# A Three-Helix Binder on the Bacterial Ribosomal Protein bL12

The target is the large ribosomal subunit protein bL12, from Bacteria.

Target sequence: MVEEPQAEESKAEPANQVDTSKLSDTANKVLDMVSEMTILELAELVKVLEDKFGVSAAPAVAAVAGGAAGEASGETEGKSTYNVNLTDTGSNKIGVIKAVREVTELGLKEAKDLVEAAPKLVRENVKKEEAEEIKKKLEAAGAKVELT

Starting binder sequence: SKEIEKFLKEIEKKMAKARKKYLEYLQFYKNGLIRTKKDEREHKMAAAYYILLMLEREKFIEKYKKSGGKDEKKILKEAKKSVKNIVEFFENN

Modelled complex:
Amino acid sequence: MVEEPQAEESKAEPANQVDTSKLSDTANKVLDMVSEMTILELAELVKVLEDKFGVSAAPAVAAVAGGAAGEASGETEGKSTYNVNLTDTGSNKIGVIKAVREVTELGLKEAKDLVEAAPKLVRENVKKEEAEEIKKKLEAAGAKVELT
Amino acid sequence: SKEIEKFLKEIEKKMAKARKKYLEYLQFYKNGLIRTKKDEREHKMAAAYYILLMLEREKFIEKYKKSGGKDEKKILKEAKKSVKNIVEFFENN
Repeated sequence: MVEEPQAEESKAEPANQVDTSKLSDTANKVLDMVSEMTILELAELVKVLEDKFGVSAAPAVAAVAGGAAGEASGETEGKSTYNVNLTDTGSNKIGVIKAVREVTELGLKEAKDLVEAAPKLVRENVKKEEAEEIKKKLEAAGAKVELT
Repeated sequence: SKEIEKFLKEIEKKMAKARKKYLEYLQFYKNGLIRTKKDEREHKMAAAYYILLMLEREKFIEKYKKSGGKDEKKILKEAKKSVKNIVEFFENN
């Protein structure tokens, strides 16, 4: 069976830059099978493999969020555009990630990374009305937001 | 030997990290955050990474036991190379 990926322009995406030739034939076959499975089938497979191989580390759920009293910064009126800053994620990380994805074009991984890196810029150069809507959405998810 | 134990600790550490990432994506799925093909691909890649590390660890253990300690350097070198290739593939994409 002939197959070579046609010499494609390597898109800037990481998947096009990955060299699979160094993976064993078995590893590549596993990748193909995983790609064809549903997420639910994969969850079942992972669970079975963990049982079979005795791999069952208890996840250490770390770290309580400290209740930090954020200092309110003064707002500036009169600007035509604002930057929306996520200053504190709060206790609802999943909800804040969801809200960030609703107000940005970020993918899931990038939104997660942004939320975990707070304080972080979420949007920039946004009209006042939109900035306030974004702030409301993020705050409804439990985050603290500053318009600058 | 000490080299074998060190290698097992290293791969188990990578397995724990891969498992944490996979469980994170599973939680995203349960919360309706896996929405695009890109999201699905990332989830499946996290699963594949964890699966492959589990398989490599078991393959190494099995080969080492069958060898009875003979060819330890060869078996260890092959396992390190295979794990390195897997890690580079999944952590650099």

Every structure here is a computer prediction, and every verdict on binding is inferred from such predictions; nothing was measured.

## The outer turns and the connecting loop

The starting design is the current lead. In its helix 1, Lys21 has no lasting contact with the target; in helix 2, Glu58 rests against the target's Phe53. What should we expect from Lys21→Glu/Glu58→Gln?

The pair scores above the current lead and becomes the new one. Gln58 still rests against Phe53, and Glu21 remains free of the target. Elsewhere, the side chain of the binder's Glu42 gains a hydrogen bond to the backbone of the target's Lys109. A neutral amide may sit more easily than a full charge beside an aromatic ring, but the trial does not separate the two replacements.

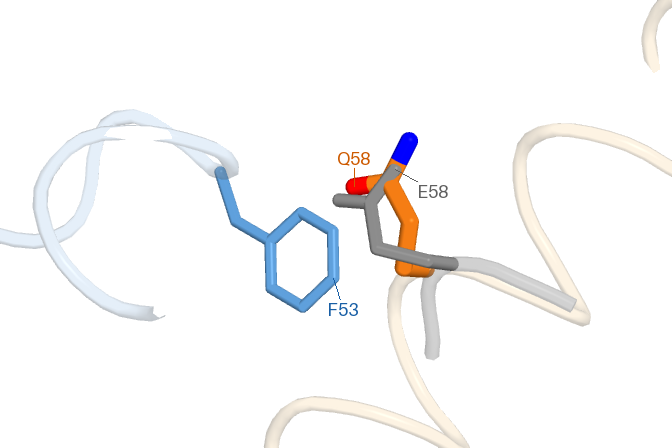
Glu58→Gln beside the target's Phe53, with the old side chain in gray, the new one in orange and the target in blue. Each close-up shows one of several predicted models, with close polar atoms joined by dashes; a bond that most other predictions lack is treated as absent in the text.

Next, the binder's loop residue Leu33 lies against the target's Lys98, and its backbone hydrogen-bonds to Arg101. Asp39, in helix 2, forms a salt bridge with Arg101 and touches Leu108, while Ile86 in helix 3 grazes Leu23. How does Leu33→Tyr/Asp39→Ala/Ile86→Phe compare?

It comes out behind in the prediction, so the current lead stays. Tyr33 and Ala39 have no lasting target contact, and Phe86 only grazes Leu23. Losing the negative charge opposite Arg101 is a likely cost, though the three replacements are not tested apart.

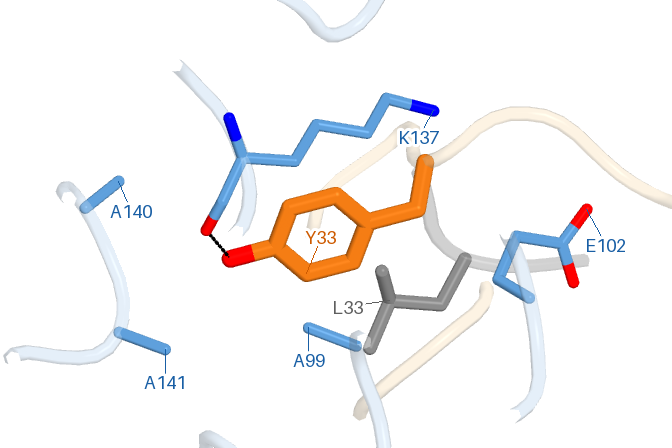
Leu33→Tyr, with the old binder laid onto the new pose, near the target's Ala99, Glu102 and Lys137.

## The third helix

Phe89 and Phe90 sit in the binder's helix 3. Phe89 touches the target's Val18, Asp19, Thr20, Leu23 and Leu31; Phe90 meets Leu31. Can leucine stand in for both, as Phe89→Leu/Phe90→Leu?

The change is predicted to be neutral, and the current lead is kept. Leu89 holds Val18, Asp19 and Leu23 but gives up Thr20 and Leu31. Leu90 keeps Leu31, which the binder's Leu52 now touches too. Leucine is also nonpolar, which may be why the smaller side chains are tolerated.

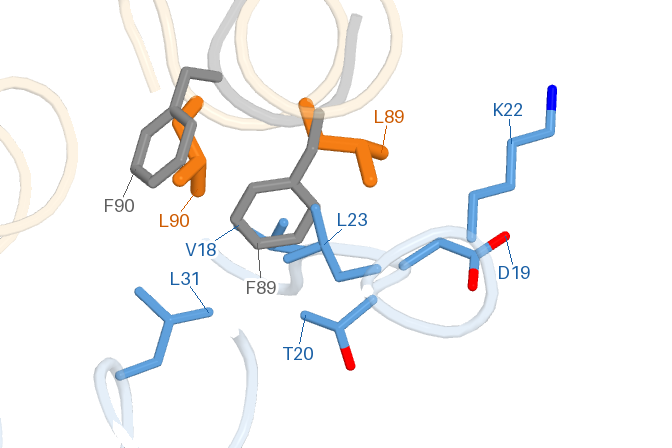
Phe89→Leu and Phe90→Leu near the target's Val18, Leu23 and Leu31.

## From Glu50 to the Ala27 groove

In helix 1, the binder's Arg19 pairs with the target's Glu50 and hydrogen-bonds through its side chain to the backbone of Ala58. Gln27, further along, rests against Ile94. Would Arg19→Trp/Gln27→Phe do better?

The double replacement is inferior by the score and is not carried forward. Trp19 now lies against Ala58 and Ala60, while Phe27 keeps Ile94. Tryptophan has no positive charge to offer Glu50, which probably hurts, although Phe27 may contribute.

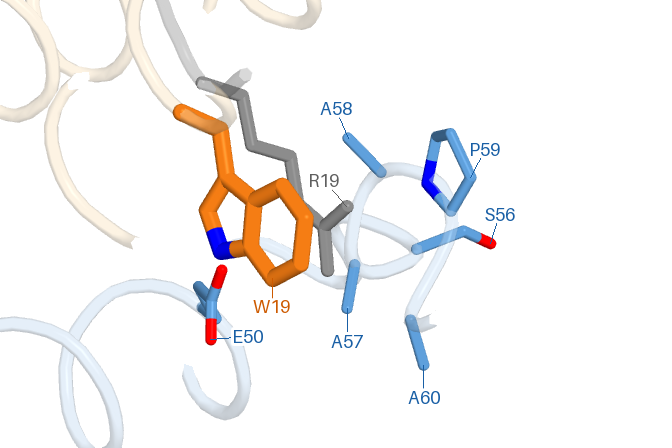
Arg19→Trp near the target's Glu50, Ala58 and Ala60.

The binder's Leu52, in helix 2, sits against the target's Ala27 and Val30. Glu88, in helix 3, grazes Lys22. What does Leu52→Tyr/Glu88→Asp bring?

It is a poorer predicted binder than the current lead, which stands. Yet Tyr52 keeps both old contacts, adds Leu31, and hydrogen-bonds through its side chain to the backbones of Ala27 and Leu31. Asp88 loses Lys22, and the binder's Phe90 loses Leu31. The contacts do not clearly explain the drop: a longer contact list is not always a better score.

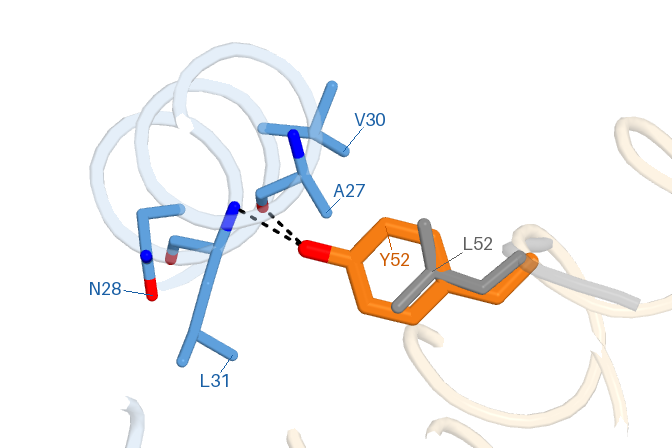
Leu52→Tyr near the target's Ala27, Val30 and Leu31.

Return to Arg19, with its salt bridge to Glu50, and loop residue Leu33, which touches Lys98 and whose backbone bonds to Arg101. What if the trial is Arg19→Glu/Leu33→Pro?

The prediction calls it deleterious, and the current lead is unchanged. Glu19 now sits near the target's Glu50, and Pro33 has no lasting target contact. The binder's Glu24 also loses its salt bridge with Lys112. Repulsion between two negative charges is a plausible part of the cost.

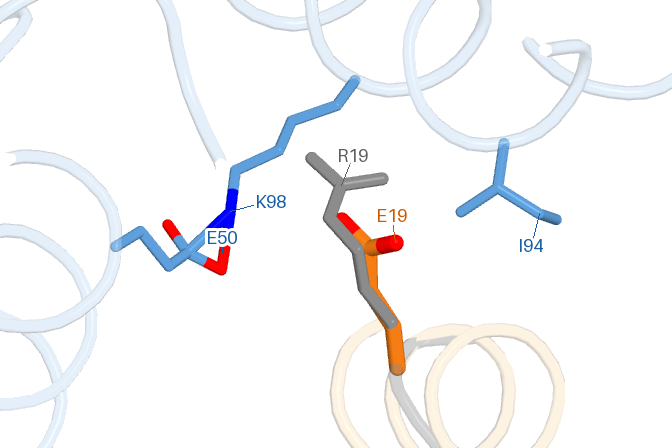
Arg19→Glu, with the old binder laid onto the new pose, near the target's Glu50, Ile94 and Lys98.

Met54, in helix 2, fills space against the target's Leu49, Glu50 and Val55; Leu52 touches Ala27 and Val30. How does Leu52→Tyr/Met54→Ala fare?

It scores far below the current lead and is dropped. Tyr52 keeps only Ala27, and Ala54 only Leu49. Alanine is probably too small to fill methionine's place, but Tyr52 is present too, so the blame cannot be assigned cleanly.

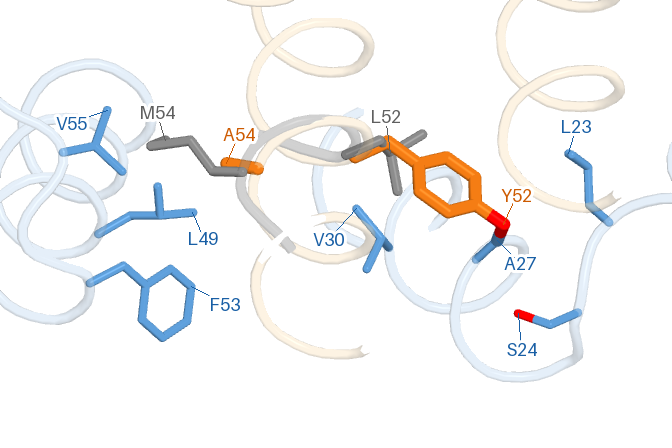
Leu52→Tyr and Met54→Ala near the target's Ala27, Val30, Leu49 and Val55.

Three helix 1 residues change next. Arg19 pairs with Glu50, Glu24 forms salt bridges with the target's Lys93 and Lys112, and Tyr25 touches Leu108. Does Arg19→Asp/Glu24→His/Tyr25→Phe help?

By the score it falls short of the current lead, which remains. Asp19 sits near Glu50, His24 touches Lys112 without a salt bridge, and Phe25 shifts to Lys109. The binder's Glu21 does gain a salt bridge with Lys112. The likeliest reason is charge, now mismatched at Glu50 and missing opposite Lys93.

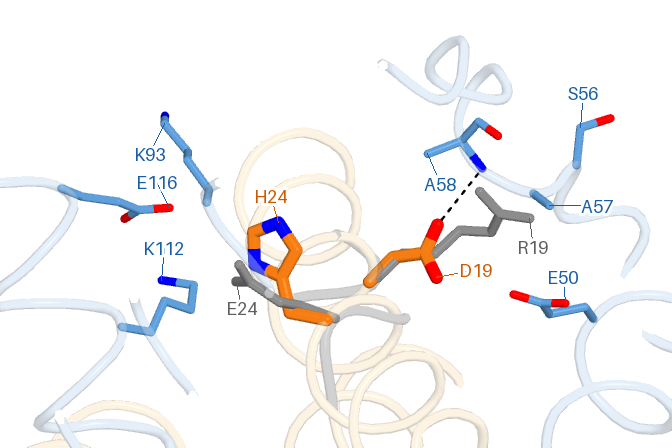
Arg19→Asp and Glu24→His near the target's Glu50, Lys93 and Lys112.

## The charged edge around Arg101

Gln27 of helix 1 rests against the target's Ile94, and Asp39 of helix 2 pairs with Arg101 while touching Leu108. Is Gln27→Lys/Asp39→Glu, which keeps the acid, a safe change?

The pair comes out behind in the prediction, leaving the current lead in place. Lys27 still meets Ile94, and Glu39 keeps both its salt bridge and Leu108. These contacts do not explain the result.

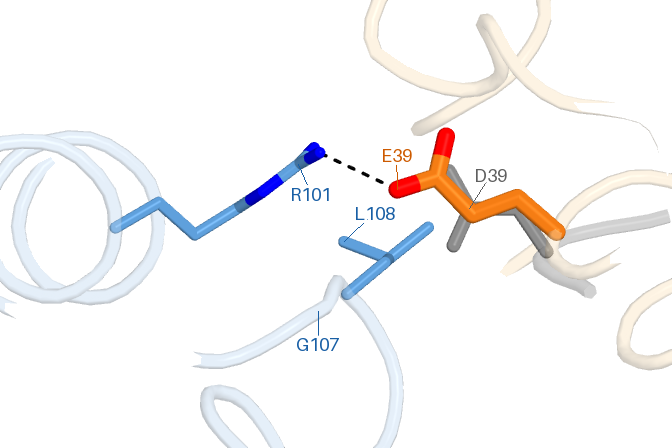
Asp39→Glu near the target's Arg101 and Leu108.

## The middle of helix 2

The binder's Ala47 sits against the target's Leu42, and Leu52 against Ala27 and Val30. What follows from Ala47→Thr/Leu52→Met?

Nothing much: it scores level with the current lead and is not adopted. Thr47 keeps Leu42, and Met52 keeps its two contacts and adds Leu31. Methionine is flexible and nonpolar like leucine, which may be why the site accepts it.

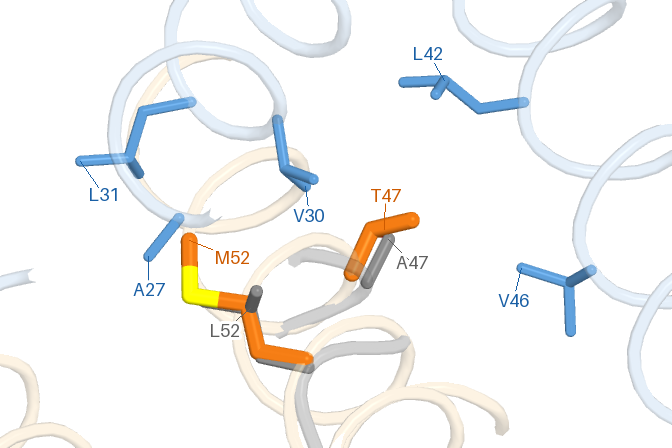
Ala47→Thr and Leu52→Met near the target's Ala27, Val30, Leu31 and Leu42.

Lys44 touches the target's Ser35 and Leu42, and its side chain hydrogen-bonds to the backbones of Ser35 and Met37. Ala47 meets Leu42, and Phe89 reaches from Val18 to Leu31. Can the interface absorb Lys44→Pro/Ala47→Asp/Phe89→Leu?

This trial is far inferior by the score, and the current lead holds. Pro44 has no lasting target contact, Asp47 still touches Leu42, and Leu89 keeps Val18 and Leu23. Proline lacks lysine's long polar side chain, a probable loss here, but the three replacements remain entangled.

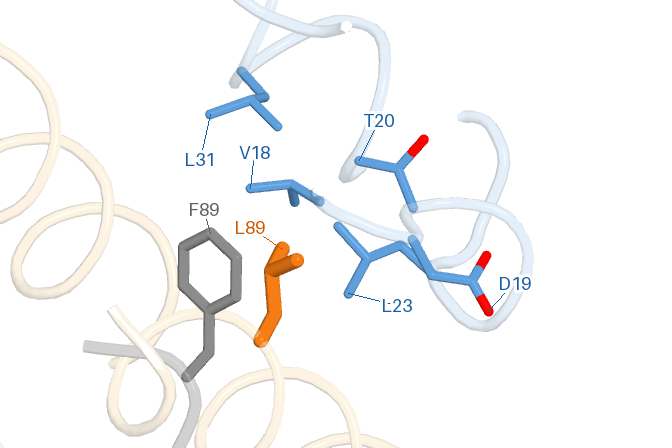
Phe89→Leu near the target's Val18, Thr20, Leu23 and Leu31.

Lys38, near the start of helix 2, forms a salt bridge with the target's Glu110, while Lys44 holds the backbones of Ser35 and Met37. What would Lys38→His/Lys44→Trp do?

It is a poorer predicted binder, so neither replacement is kept. His38 only grazes Glu110. Trp44 rests against Leu31, Val34 and Ser35 and hydrogen-bonds through its side chain to the backbone of Val34. The binder's Glu42 loses its bond to Lys109. Histidine, mostly uncharged near neutral pH, is likely a weaker partner for Glu110.

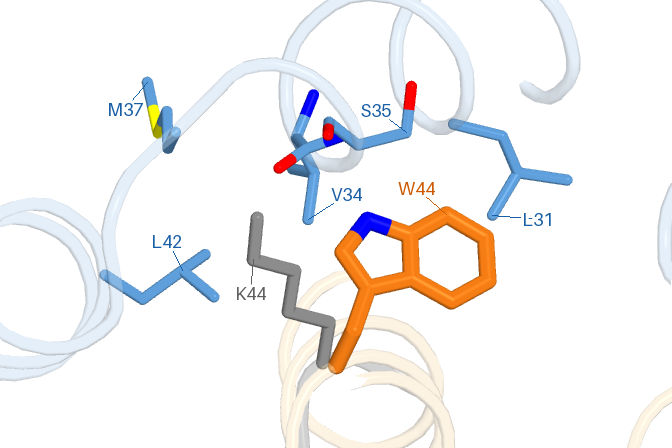
Lys44→Trp near the target's Leu31, Val34, Ser35 and Met37.

## The Ile39, Leu42 and Val46 surface

Tyr29 in helix 1 lies against the target's Ile39 and Leu40. Glu40 in helix 2 grazes Ile39, and Leu52 touches Ala27 and Val30. How does Tyr29→Glu/Glu40→Leu/Leu52→Tyr score?

Below the current lead, which is retained. Glu29 now merely grazes Ile39, though Leu40 of the binder settles against it. Tyr52 again gains Leu31 and side-chain hydrogen bonds to the backbones of Ala27 and Leu31. A charged Glu29 probably suits nonpolar Ile39 poorly, but Tyr52 is a second suspect.

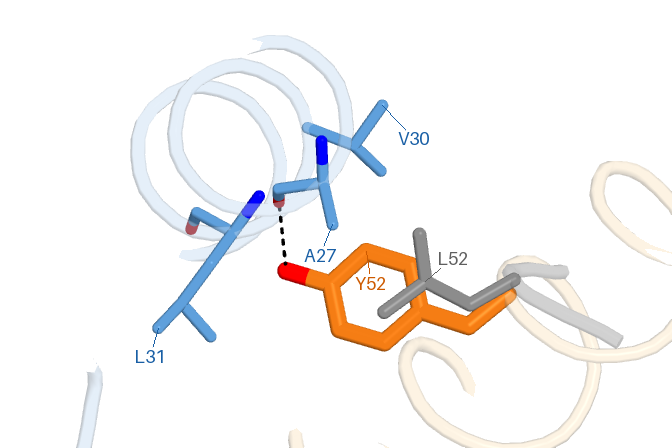
Leu52→Tyr near the target's Ala27, Val30 and Leu31.

In helix 2, the binder's Glu42 touches the target's Lys109 and hydrogen-bonds to its backbone, despite lying near Glu110. Tyr50 rests against Val46 and Glu50 and hydrogen-bonds to Glu50. Is Glu42→Lys/Tyr50→Phe an improvement?

No; it is predicted to be deleterious, and the current lead survives. Lys42 has no lasting target contact. Phe50 keeps Val46 and Glu50 but, without a hydroxyl, loses the hydrogen bond. That loss may matter, though the trial cannot weigh it against the change at 42.

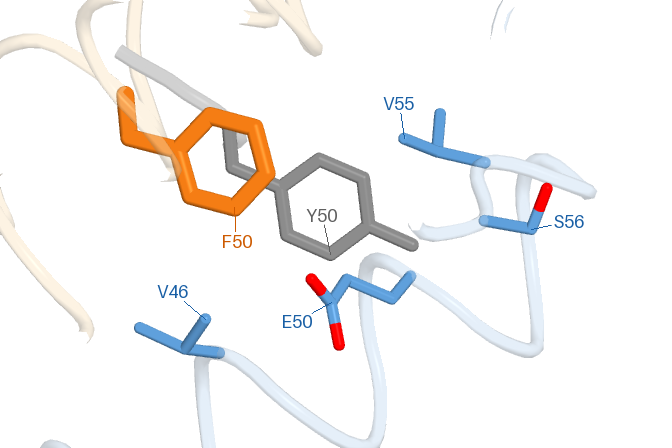
Tyr50→Phe near the target's Val46 and Glu50.

Ala47 touches the target's Leu42; Ile51 touches Leu45, Val46 and Leu49; Leu52 touches Ala27 and Val30. All three belong to helix 2. What becomes of Ala47→Asp/Ile51→Met/Leu52→Phe?

The trio scores below the current lead and goes no further. Asp47 still meets Leu42, Met51 loses Val46, and Phe52 adds Leu31. The binder's Lys44 loses Ser35, and its Ala48 loses Val34. A negative charge against nonpolar Leu42 is one plausible cost among three untested apart.

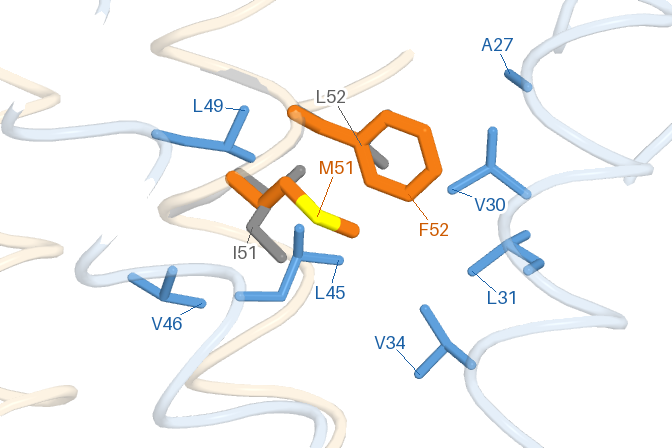
Ile51→Met and Leu52→Phe near the target's Ala27, Val30, Leu45 and Leu49.

Tyr22 in helix 1 rests against the target's Val46, and His43 in helix 2 against Ile39. Arg35, in the loop, sits near the like-charged Lys98. Where does Tyr22→His/Arg35→Gln/His43→Leu land?

It comes out ahead in the prediction, and all three replacements enter the lead. His22 keeps Val46, Leu43 keeps Ile39, and Gln35 grazes Arg101. The binder's Leu26 gains Ala43, and its Leu33 gains Leu108. Nonpolar Leu43 is probably a better match for Ile39, but credit belongs to the set.

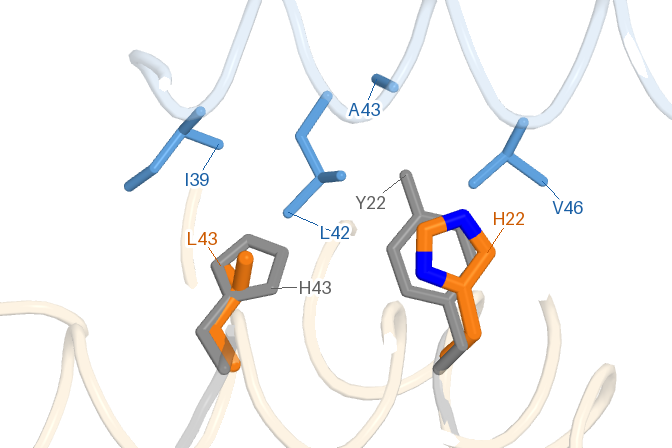
Tyr22→His and His43→Leu near the target's Ile39, Ala43 and Val46.

## The whole interface

The last lead is the best design overall, and it scores far above the start. It carries Lys21→Glu, Tyr22→His, Arg35→Gln, His43→Leu and Glu58→Gln.

Final binder sequence: SKEIEKFLKEIEKKMAKARKEHLEYLQFYKNGLIQTKKDERELKMAAAYYILLMLERQKFIEKYKKSGGKDEKKILKEAKKSVKNIVEFFENN

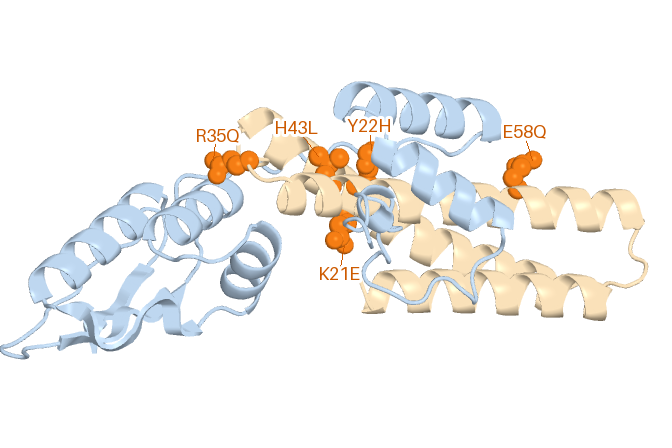
The whole final complex, with the target in pale blue, the binder in pale orange and the side chains that differ from the start as orange spheres.

## What this target wants from a binder

The predictions favor a nonpolar core edged with matched charges. In the binder's helix 2, Leu43, Ala47, Ile51, Leu52 and Met54 face the target's Ile39, Leu42, Val46, Ala27 and Leu49. Position 52 appears to want a flexible nonpolar chain: methionine is neutral alongside Thr47, while every trial with tyrosine or phenylalanine there scores lower, always with other changes. Small residues suit position 47, where aspartate appears only in losing combinations. Position 54 seems to need methionine's bulk.

At the edges, charge should be opposite. Arg19 faces Glu50, and its tryptophan, glutamate and aspartate replacements all sit in lower-scoring trials. Glu24 faces Lys93, Lys38 faces Glu110, and Asp39 faces Arg101. Even glutamate at 39 comes with a lower score, for reasons the contacts leave open. Lys44 is best left as a lysine that reaches the backbones of Ser35 and Met37, and Tyr50 as a tyrosine that can bond to Glu50.

Helix 3 is more forgiving: leucine at both 89 and 90 is predicted to be neutral. What to avoid is like charge beside Glu50, acid against the nonpolar patch, and trust in contact counts alone. Most replacements were tried in company, so these remain leanings, best checked one at a time.